Side-chain substitutions in a nanobody designed against a subtilisin inhibitor domain

The starting design is a 122-residue nanobody modelled against the strands and neighbouring loops of a subtilisin inhibitor domain-containing protein from Actinomycetes. No experiment stands behind the structures or binding outcomes described here; all are predictions.

Target sequence: MSVRTTVVVATAAALTVLPMAPAGADEPGQGRLFLTVSGVQDTWIRGLQLACPGPGHHPHAGEACASLARAHGDPGALTGDRHLCTREYDPVTASADGTWHGRVVNWRKTFPNACALESATGRVFQF

Starting design: QVQLVESGGGVVQPGRSLRLSCAASGFVSSIGWVGWYRQAPGKQRELVASIWIITGEINYADSVKGRFTISRDNSKNTMYLQMNSLKPEDTAVYYCATLAPEPGTDLFILHWGQGTQVTVSS

In silico complex, binder last:
Amino acid sequence: MSVRTTVVVATAAALTVLPMAPAGADEPGQGRLFLTVSGVQDTWIRGLQLACPGPGHHPHAGEACASLARAHGDPGALTGDRHLCTREYDPVTASADGTWHGRVVNWRKTFPNACALESATGRVFQF
Amino acid sequence: QVQLVESGGGVVQPGRSLRLSCAASGFVSSIGWVGWYRQAPGKQRELVASIWIITGEINYADSVKGRFTISRDNSKNTMYLQMNSLKPEDTAVYYCATLAPEPGTDLFILHWGQGTQVTVSS
Repeated sequence: MSVRTTVVVATAAALTVLPMAPAGADEPGQGRLFLTVSGVQDTWIRGLQLACPGPGHHPHAGEACASLARAHGDPGALTGDRHLCTREYDPVTASADGTWHGRVVNWRKTFPNACALESATGRVFQF
Repeated sequence: QVQLVESGGGVVQPGRSLRLSCAASGFVSSIGWVGWYRQAPGKQRELVASIWIITGEINYADSVKGRFTISRDNSKNTMYLQMNSLKPEDTAVYYCATLAPEPGTDLFILHWGQGTQVTVSS
């Protein structure tokens, strides 16, 4: 009886996963957000297009773009100066829709008043 | 300036359907949001349905979900509101609306048309 011991050398297929930057991540600082602020039941709406970088007419564009960059384009991660606000209940809703470095942004949040919005988000919605 | 013209309103019996149209003309190059509002007698204007143009997100008031459908036809600069299973409480003047630049600024504000009457009565 001949027993042939076949040693199967398992070749580890080296998956050379080169870190490939996503196509959208290479966009040169391209954030394009349509920002809105609205009142109760959307009885009024104000909007502004913010480009980061780029020509734009946001009254605080530099600060807004810098804040969004620190938050990686996530408006929920914005921080304001956390100043004190009254407990007035006059809700406002903020939204941001568009793209930030190739990633889709679709964000909406209601705040108990305009001061609370500014305290949480800084200058981004101040237009 | 952007101009909005609504059509398709009328008087119908409960349970019937209507389709509203809104034609946009003028400077429409930077529209970010479109919607339909309604105002019943003695009440505040309320949002009924909307589309966020960049994302395509559609929103409805709870009172019309499952009965109303907003849509648009970009080739005609036209927005629609399909209203099914109409109820007497849907009686109102219906306005189409859009966010468009205020003259002389880059601020977007609501513009809306003259409205079209919808009356649902038996």

Residues are numbered sequentially along each chain, without an antibody scheme. In the binder's CDR3, L99 rests on target F34 and I45, F108 on F34 and G47, L107 on R46 and F127, and L110 on W44 and I45, while D106 hydrogen-bonds to target H57. CDR1 sets W33 against target I45. CDR2 places W52 on target F34 and T36, with T55 and E57 near target D97. Framework Y37 hydrogen-bonds to the backbone of target D42.

Each candidate is one binder mutation made in the working design, the best so far, and only improvements are carried forward.

(1) L99K replaces the leucine lying on target F34 and I45. With this mutation, the binder likely ranks far below the working design in predicted binding. The candidate has no reliable modelled placement, so its contacts are unknown, but burying a charge against two nonpolar side chains is probably costly.

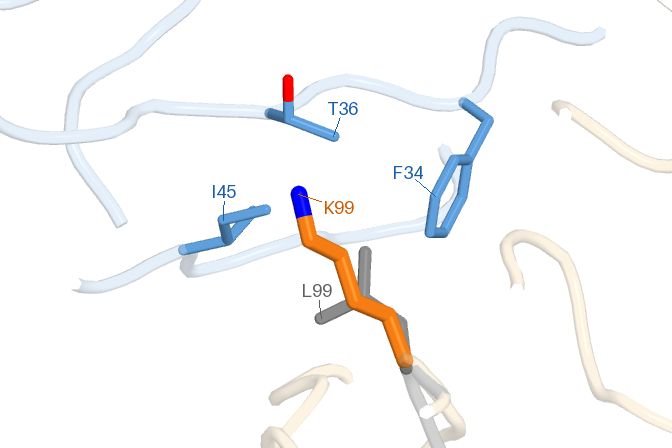
L99K laid onto the earlier design's pose, with the old side chain gray, the new one orange, and target F34, T36 and I45 blue. Here and below, any dashes link polar atoms that lie close in one sampled model; only those that persist from model to model count as bonds in the text.

(2) E57R changes a glutamate that hydrogen-bonds to target N106 and lies near the similarly charged D97. Relative to the working design, it strengthens the predicted association and is kept. Arginine hydrogen-bonds to N106 and lies against it, while binder L107 gains target L48. Relief of charge repulsion is a plausible cause.

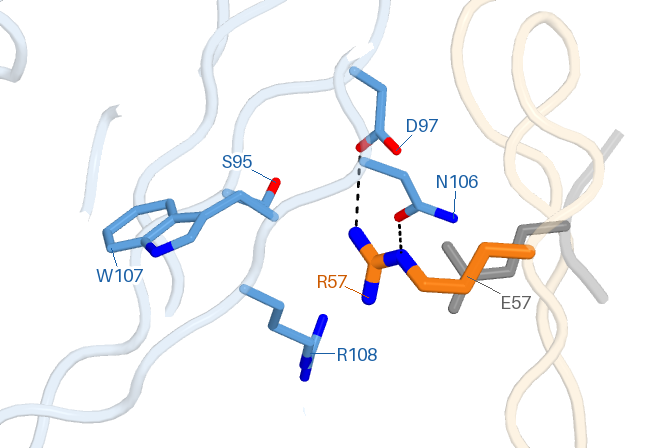
E57R beside target D97, N106 and R108.

(3) L107S alters the leucine touching target R46, L48 and F127. Computed binding strength seems lower than for the working design. Serine retains only R46, which suggests that it is too small and polar to cover the same surface.

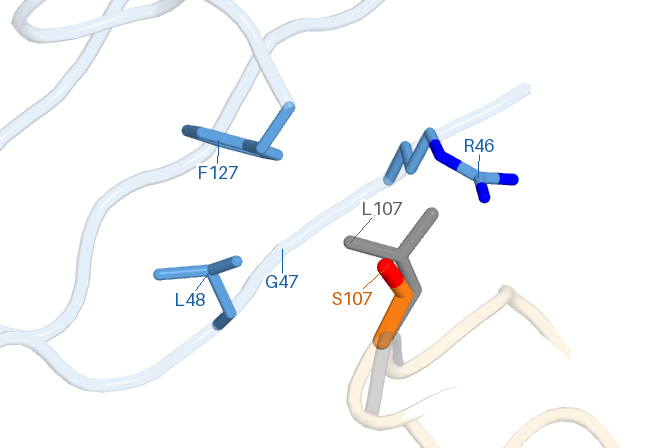
L107S with target R46, L48 and F127.

(4) F108S replaces a phenylalanine that contacts target F34 and G47 and shares a backbone hydrogen bond with G47. Predicted affinity decreases. Serine preserves both interactions with G47 but loses F34, and binder L107 leaves target L48. The backbone bond apparently cannot compensate for the missing ring.

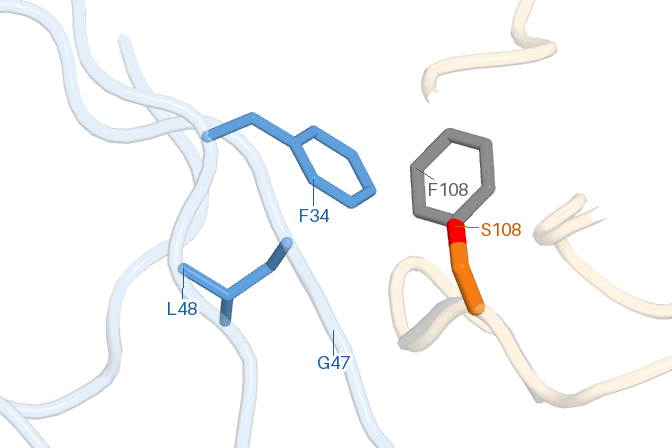
F108S with target F34, G47 and L48.

(5) G32R adds a side chain to a CDR1 position with no consistent target contact. The modelled interaction is greatly strengthened, and this candidate becomes the working design. Arginine reaches target F34, although binder T55 loses a hydrogen bond to target D97 and binder L107 loses target L48. The gain may come from covering more of F34, since arginine's flat, charged end suits aromatic rings.

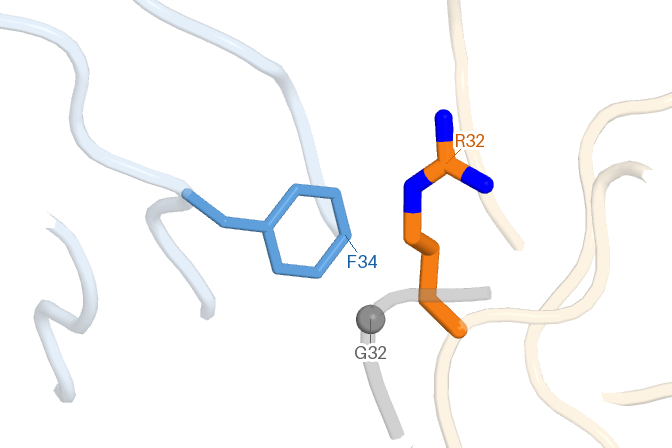
G32R beside target F34.

(6) R57G removes an arginine that now forms a salt bridge with target D97 as well as touching and hydrogen-bonding to N106. Modelling suggests that the binder loses affinity. Glycine makes no lasting contact, and a new contact between binder T55 and target D97 seems insufficient to replace the arginine's.

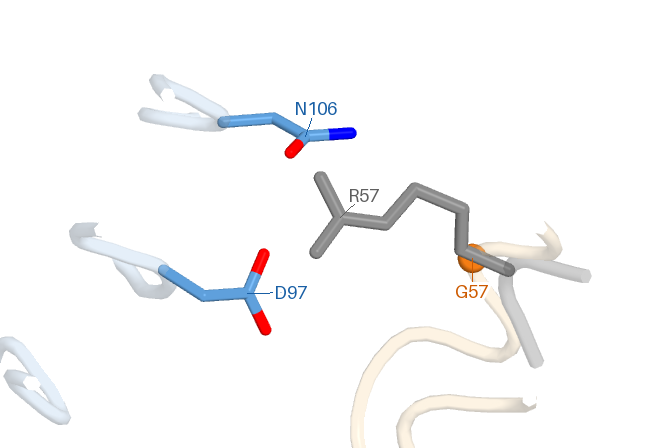
R57G with target D97 and N106.

(7) F108M exchanges the ring on target F34 and G47 for a flexible nonpolar chain. With it, the binder is predicted to rank far below the working design. Both contacts and the backbone hydrogen bond persist, so they do not explain the result. A flat, rigid ring may fit in a way methionine cannot.

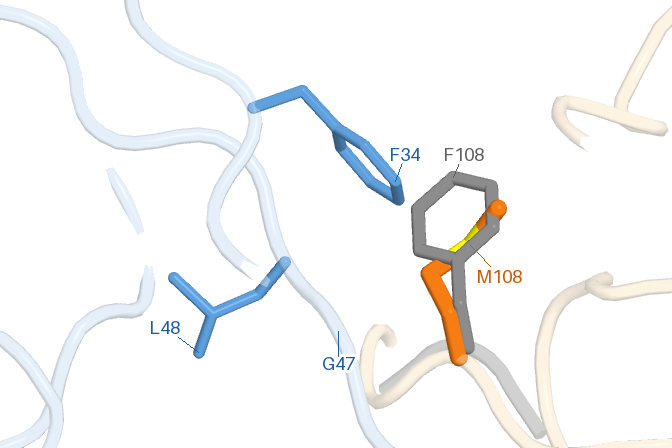
F108M beside target F34, G47 and L48.

(8) L99M substitutes an unbranched side chain for the leucine on target F34 and I45. Relative to the working design, it greatly weakens the computed association. Methionine touches both residues and adds T36, so lost contacts are not the explanation. The site may require leucine's compact, branched shape.

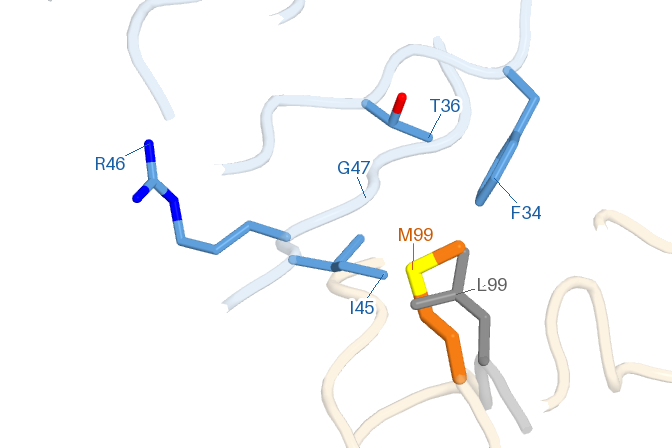
L99M with target F34, T36 and I45.

(9) R32F puts an aromatic ring in place of the arginine on target F34. Predicted binding strength seems about level with the working design, which keeps R32. Phenylalanine touches target F34 and Q49. Binder T55 gains contacts with target D97 and G98, while binder R57 loses its salt bridge and L107 leaves target R46. These changes may cancel, and positive charge appears unnecessary at position 32.

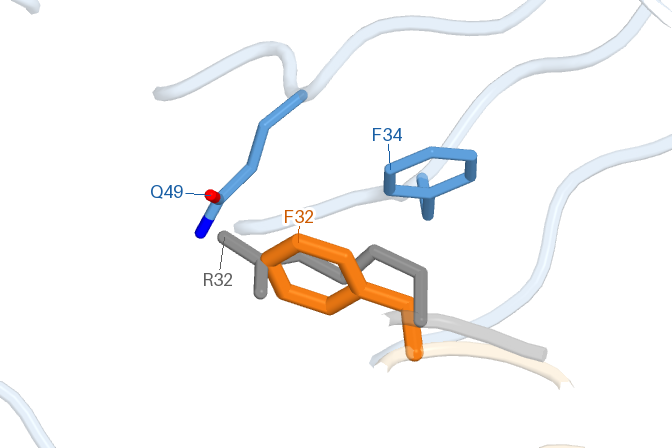
R32F with target F34 and Q49, the old binder laid onto the new pose.

(10) L99N replaces the leucine on target F34 and I45 with an amide of similar size. Expected affinity decreases sharply. No dependable binding arrangement emerges, so contacts cannot be assigned. An amide presumably finds few hydrogen-bond partners on this nonpolar patch.

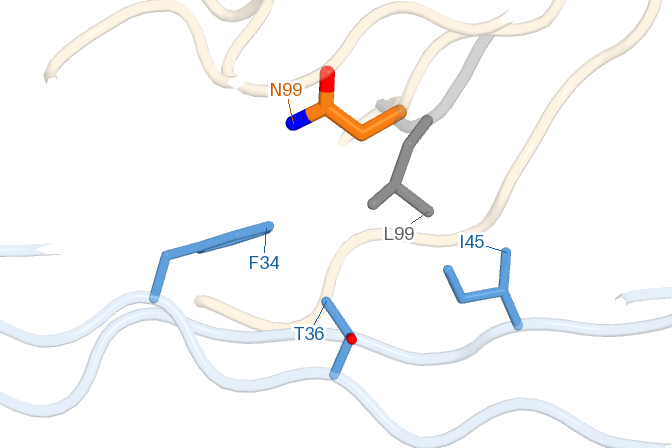
L99N near target F34, T36 and I45.

(11) R57Y changes the arginine that engages target D97 and N106. In this candidate, the predicted interaction is weakened. Tyrosine only grazes N106, with neither the salt bridge nor the hydrogen bond, suggesting that bulk is no substitute for arginine's flexible polar reach.

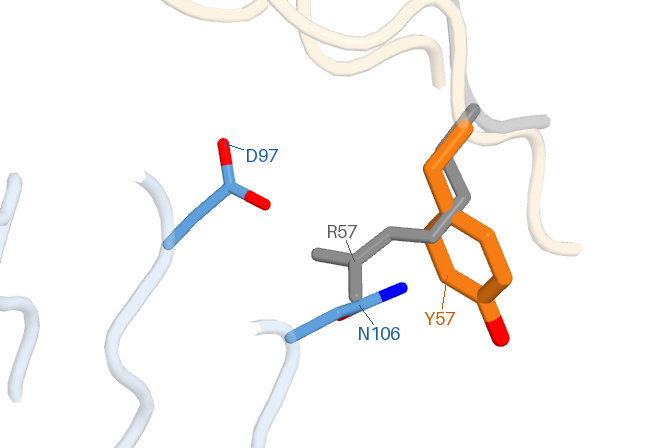
R57Y beside target D97 and N106.

(12) L107G removes a side chain that now rests on target R46 alone. Modelling suggests a large loss of affinity. Glycine merely brushes target G47 and L48. Besides giving up packing, it may loosen CDR3 next to binder F108.

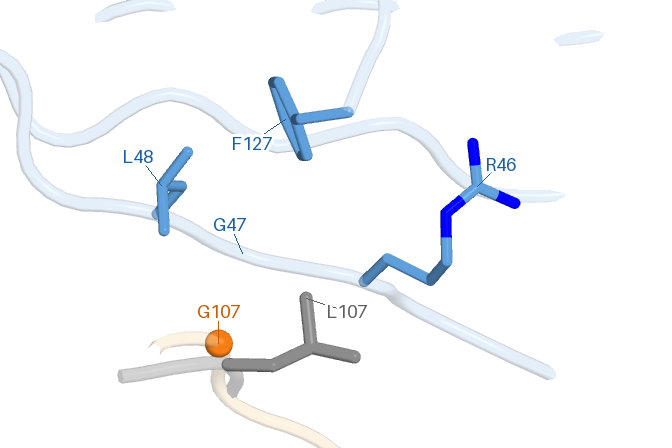
L107G with target R46, G47, L48 and F127.

(13) W52F shrinks the aromatic side chain on target F34 and T36. The binder likely ranks alongside the working design in predicted binding, and W52 stays. Phenylalanine keeps F34 and trades T36 for D97, while binder R32 gains target Q49 and binder T55 touches and hydrogen-bonds to D97. Either ring seems to be accommodated.

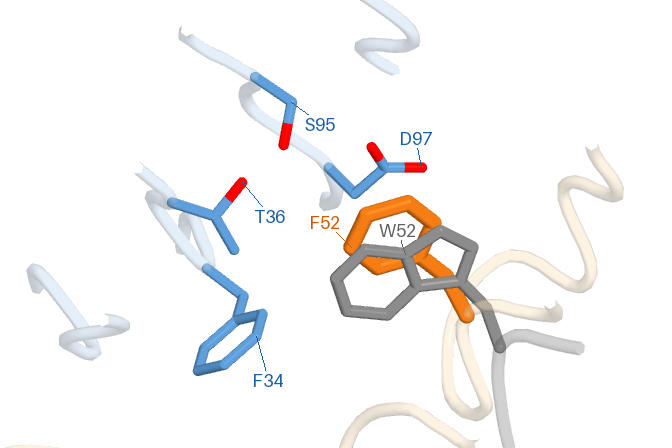
W52F with target F34, T36 and D97.

(14) F108R introduces a charge where phenylalanine meets target F34 and G47. Relative to the working design, it greatly weakens the modelled association. Arginine keeps F34 and the backbone hydrogen bond but no longer lies against G47; binder T55 gains a hydrogen bond to target D97. Reaching F34 appears insufficient without the nonpolar ring.

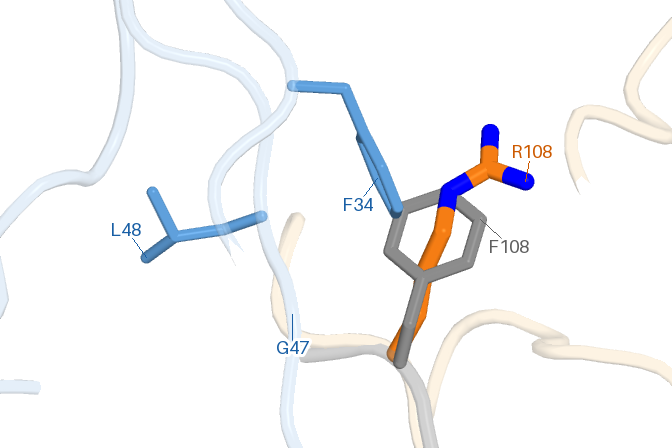
F108R near target F34, G47 and L48.

(15) R32L replaces the arginine on target F34 with a shorter, branched side chain. Computed binding strength seems lower than for the working design. Leucine still touches F34, and binder L107 regains target L48, so the contacts leave the decline unexplained. Arginine and phenylalanine both offer a flat group, which may suit F34 better.

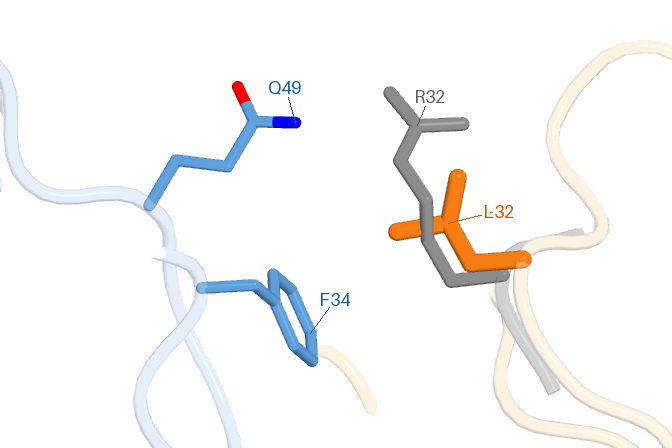
R32L with target F34 and Q49.

(16) W33F reduces the size of the ring on target I45. Predicted affinity increases greatly, and the mutation joins the working design. Phenylalanine keeps I45, binder Y37 gains target T43, and binder L47 meets target Q41 through packing and a backbone hydrogen bond. Binder W52 and L107 lose target F34 and R46 respectively, and binder R57 loses its salt bridge. The smaller ring may let the framework settle closer to the target's Q41–T43 loop.

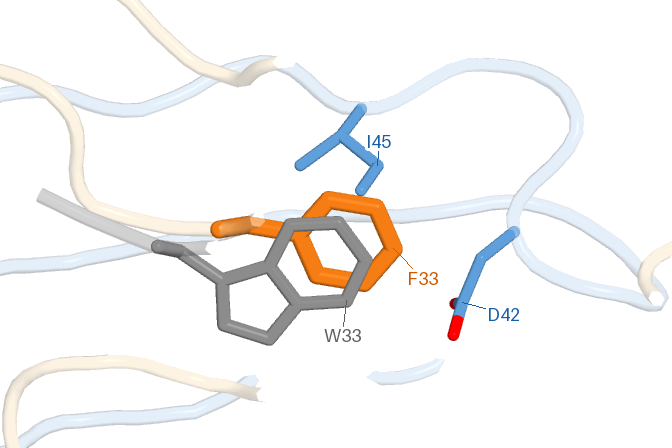
W33F beside target D42 and I45.

(17) L99E places an acid where leucine contacts target F34 and I45. The modelled interaction is greatly weakened. Glutamate retains only F34. Binder Y37 loses target T43, binder I54 loses target F34, and binder L47 loses its hydrogen bond to target Q41, although binder R57 gains target R108. A charge on the nonpolar patch probably unsettles the wider interface.

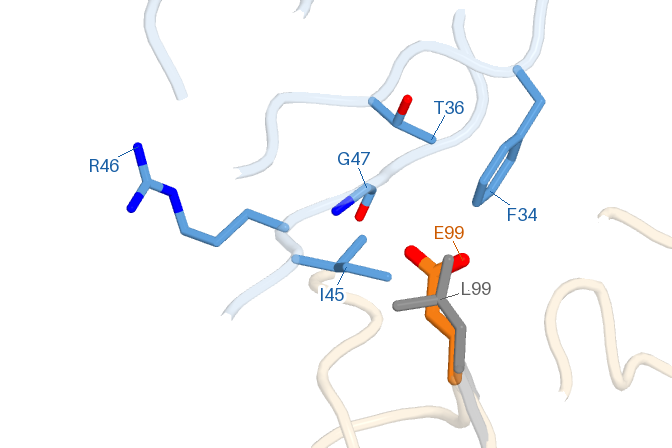
L99E with target F34, T36 and I45.

The best design is candidate 16, which carries G32R, W33F and E57R. It has a confidently modelled interface and is predicted to bind far better than the start.

Final design: QVQLVESGGGVVQPGRSLRLSCAASGFVSSIRFVGWYRQAPGKQRELVASIWIITGRINYADSVKGRFTISRDNSKNTMYLQMNSLKPEDTAVYYCATLAPEPGTDLFILHWGQGTQVTVSS

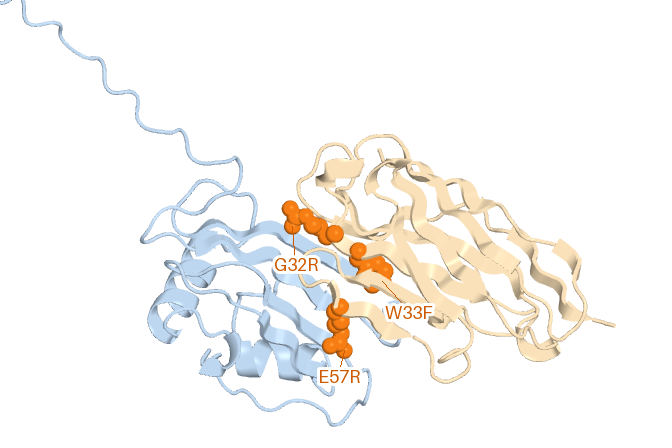
The final complex, with the target pale blue, the binder pale orange, and side chains that differ from the start as orange spheres.

The predictions favor a binder that covers target F34 and I45 with closely fitting side chains. That means leucine at binder position 99 and phenylalanine at 108, whose backbone also bonds to target G47. Every charged or polar replacement tried at these two positions fares worse, as does methionine. Position 32 favors a large side chain with a flat group, arginine or phenylalanine, while position 33 favors phenylalanine over tryptophan, possibly because it admits framework contacts with target Q41–T43.

Around this core, binder position 52 accepts tryptophan or phenylalanine. Position 57 favors arginine over glutamate, glycine or tyrosine, though its salt bridge seems dispensable: the final model lacks it and places R57 near the like-charged target R108. Position 107 favors leucine over serine or glycine, even though it has no steady contact in the final model. The predictions thus argue against an acid near target D97, against trimming positions 107 and 108, and against assuming that one nonpolar side chain can stand in for another on the F34–I45 patch.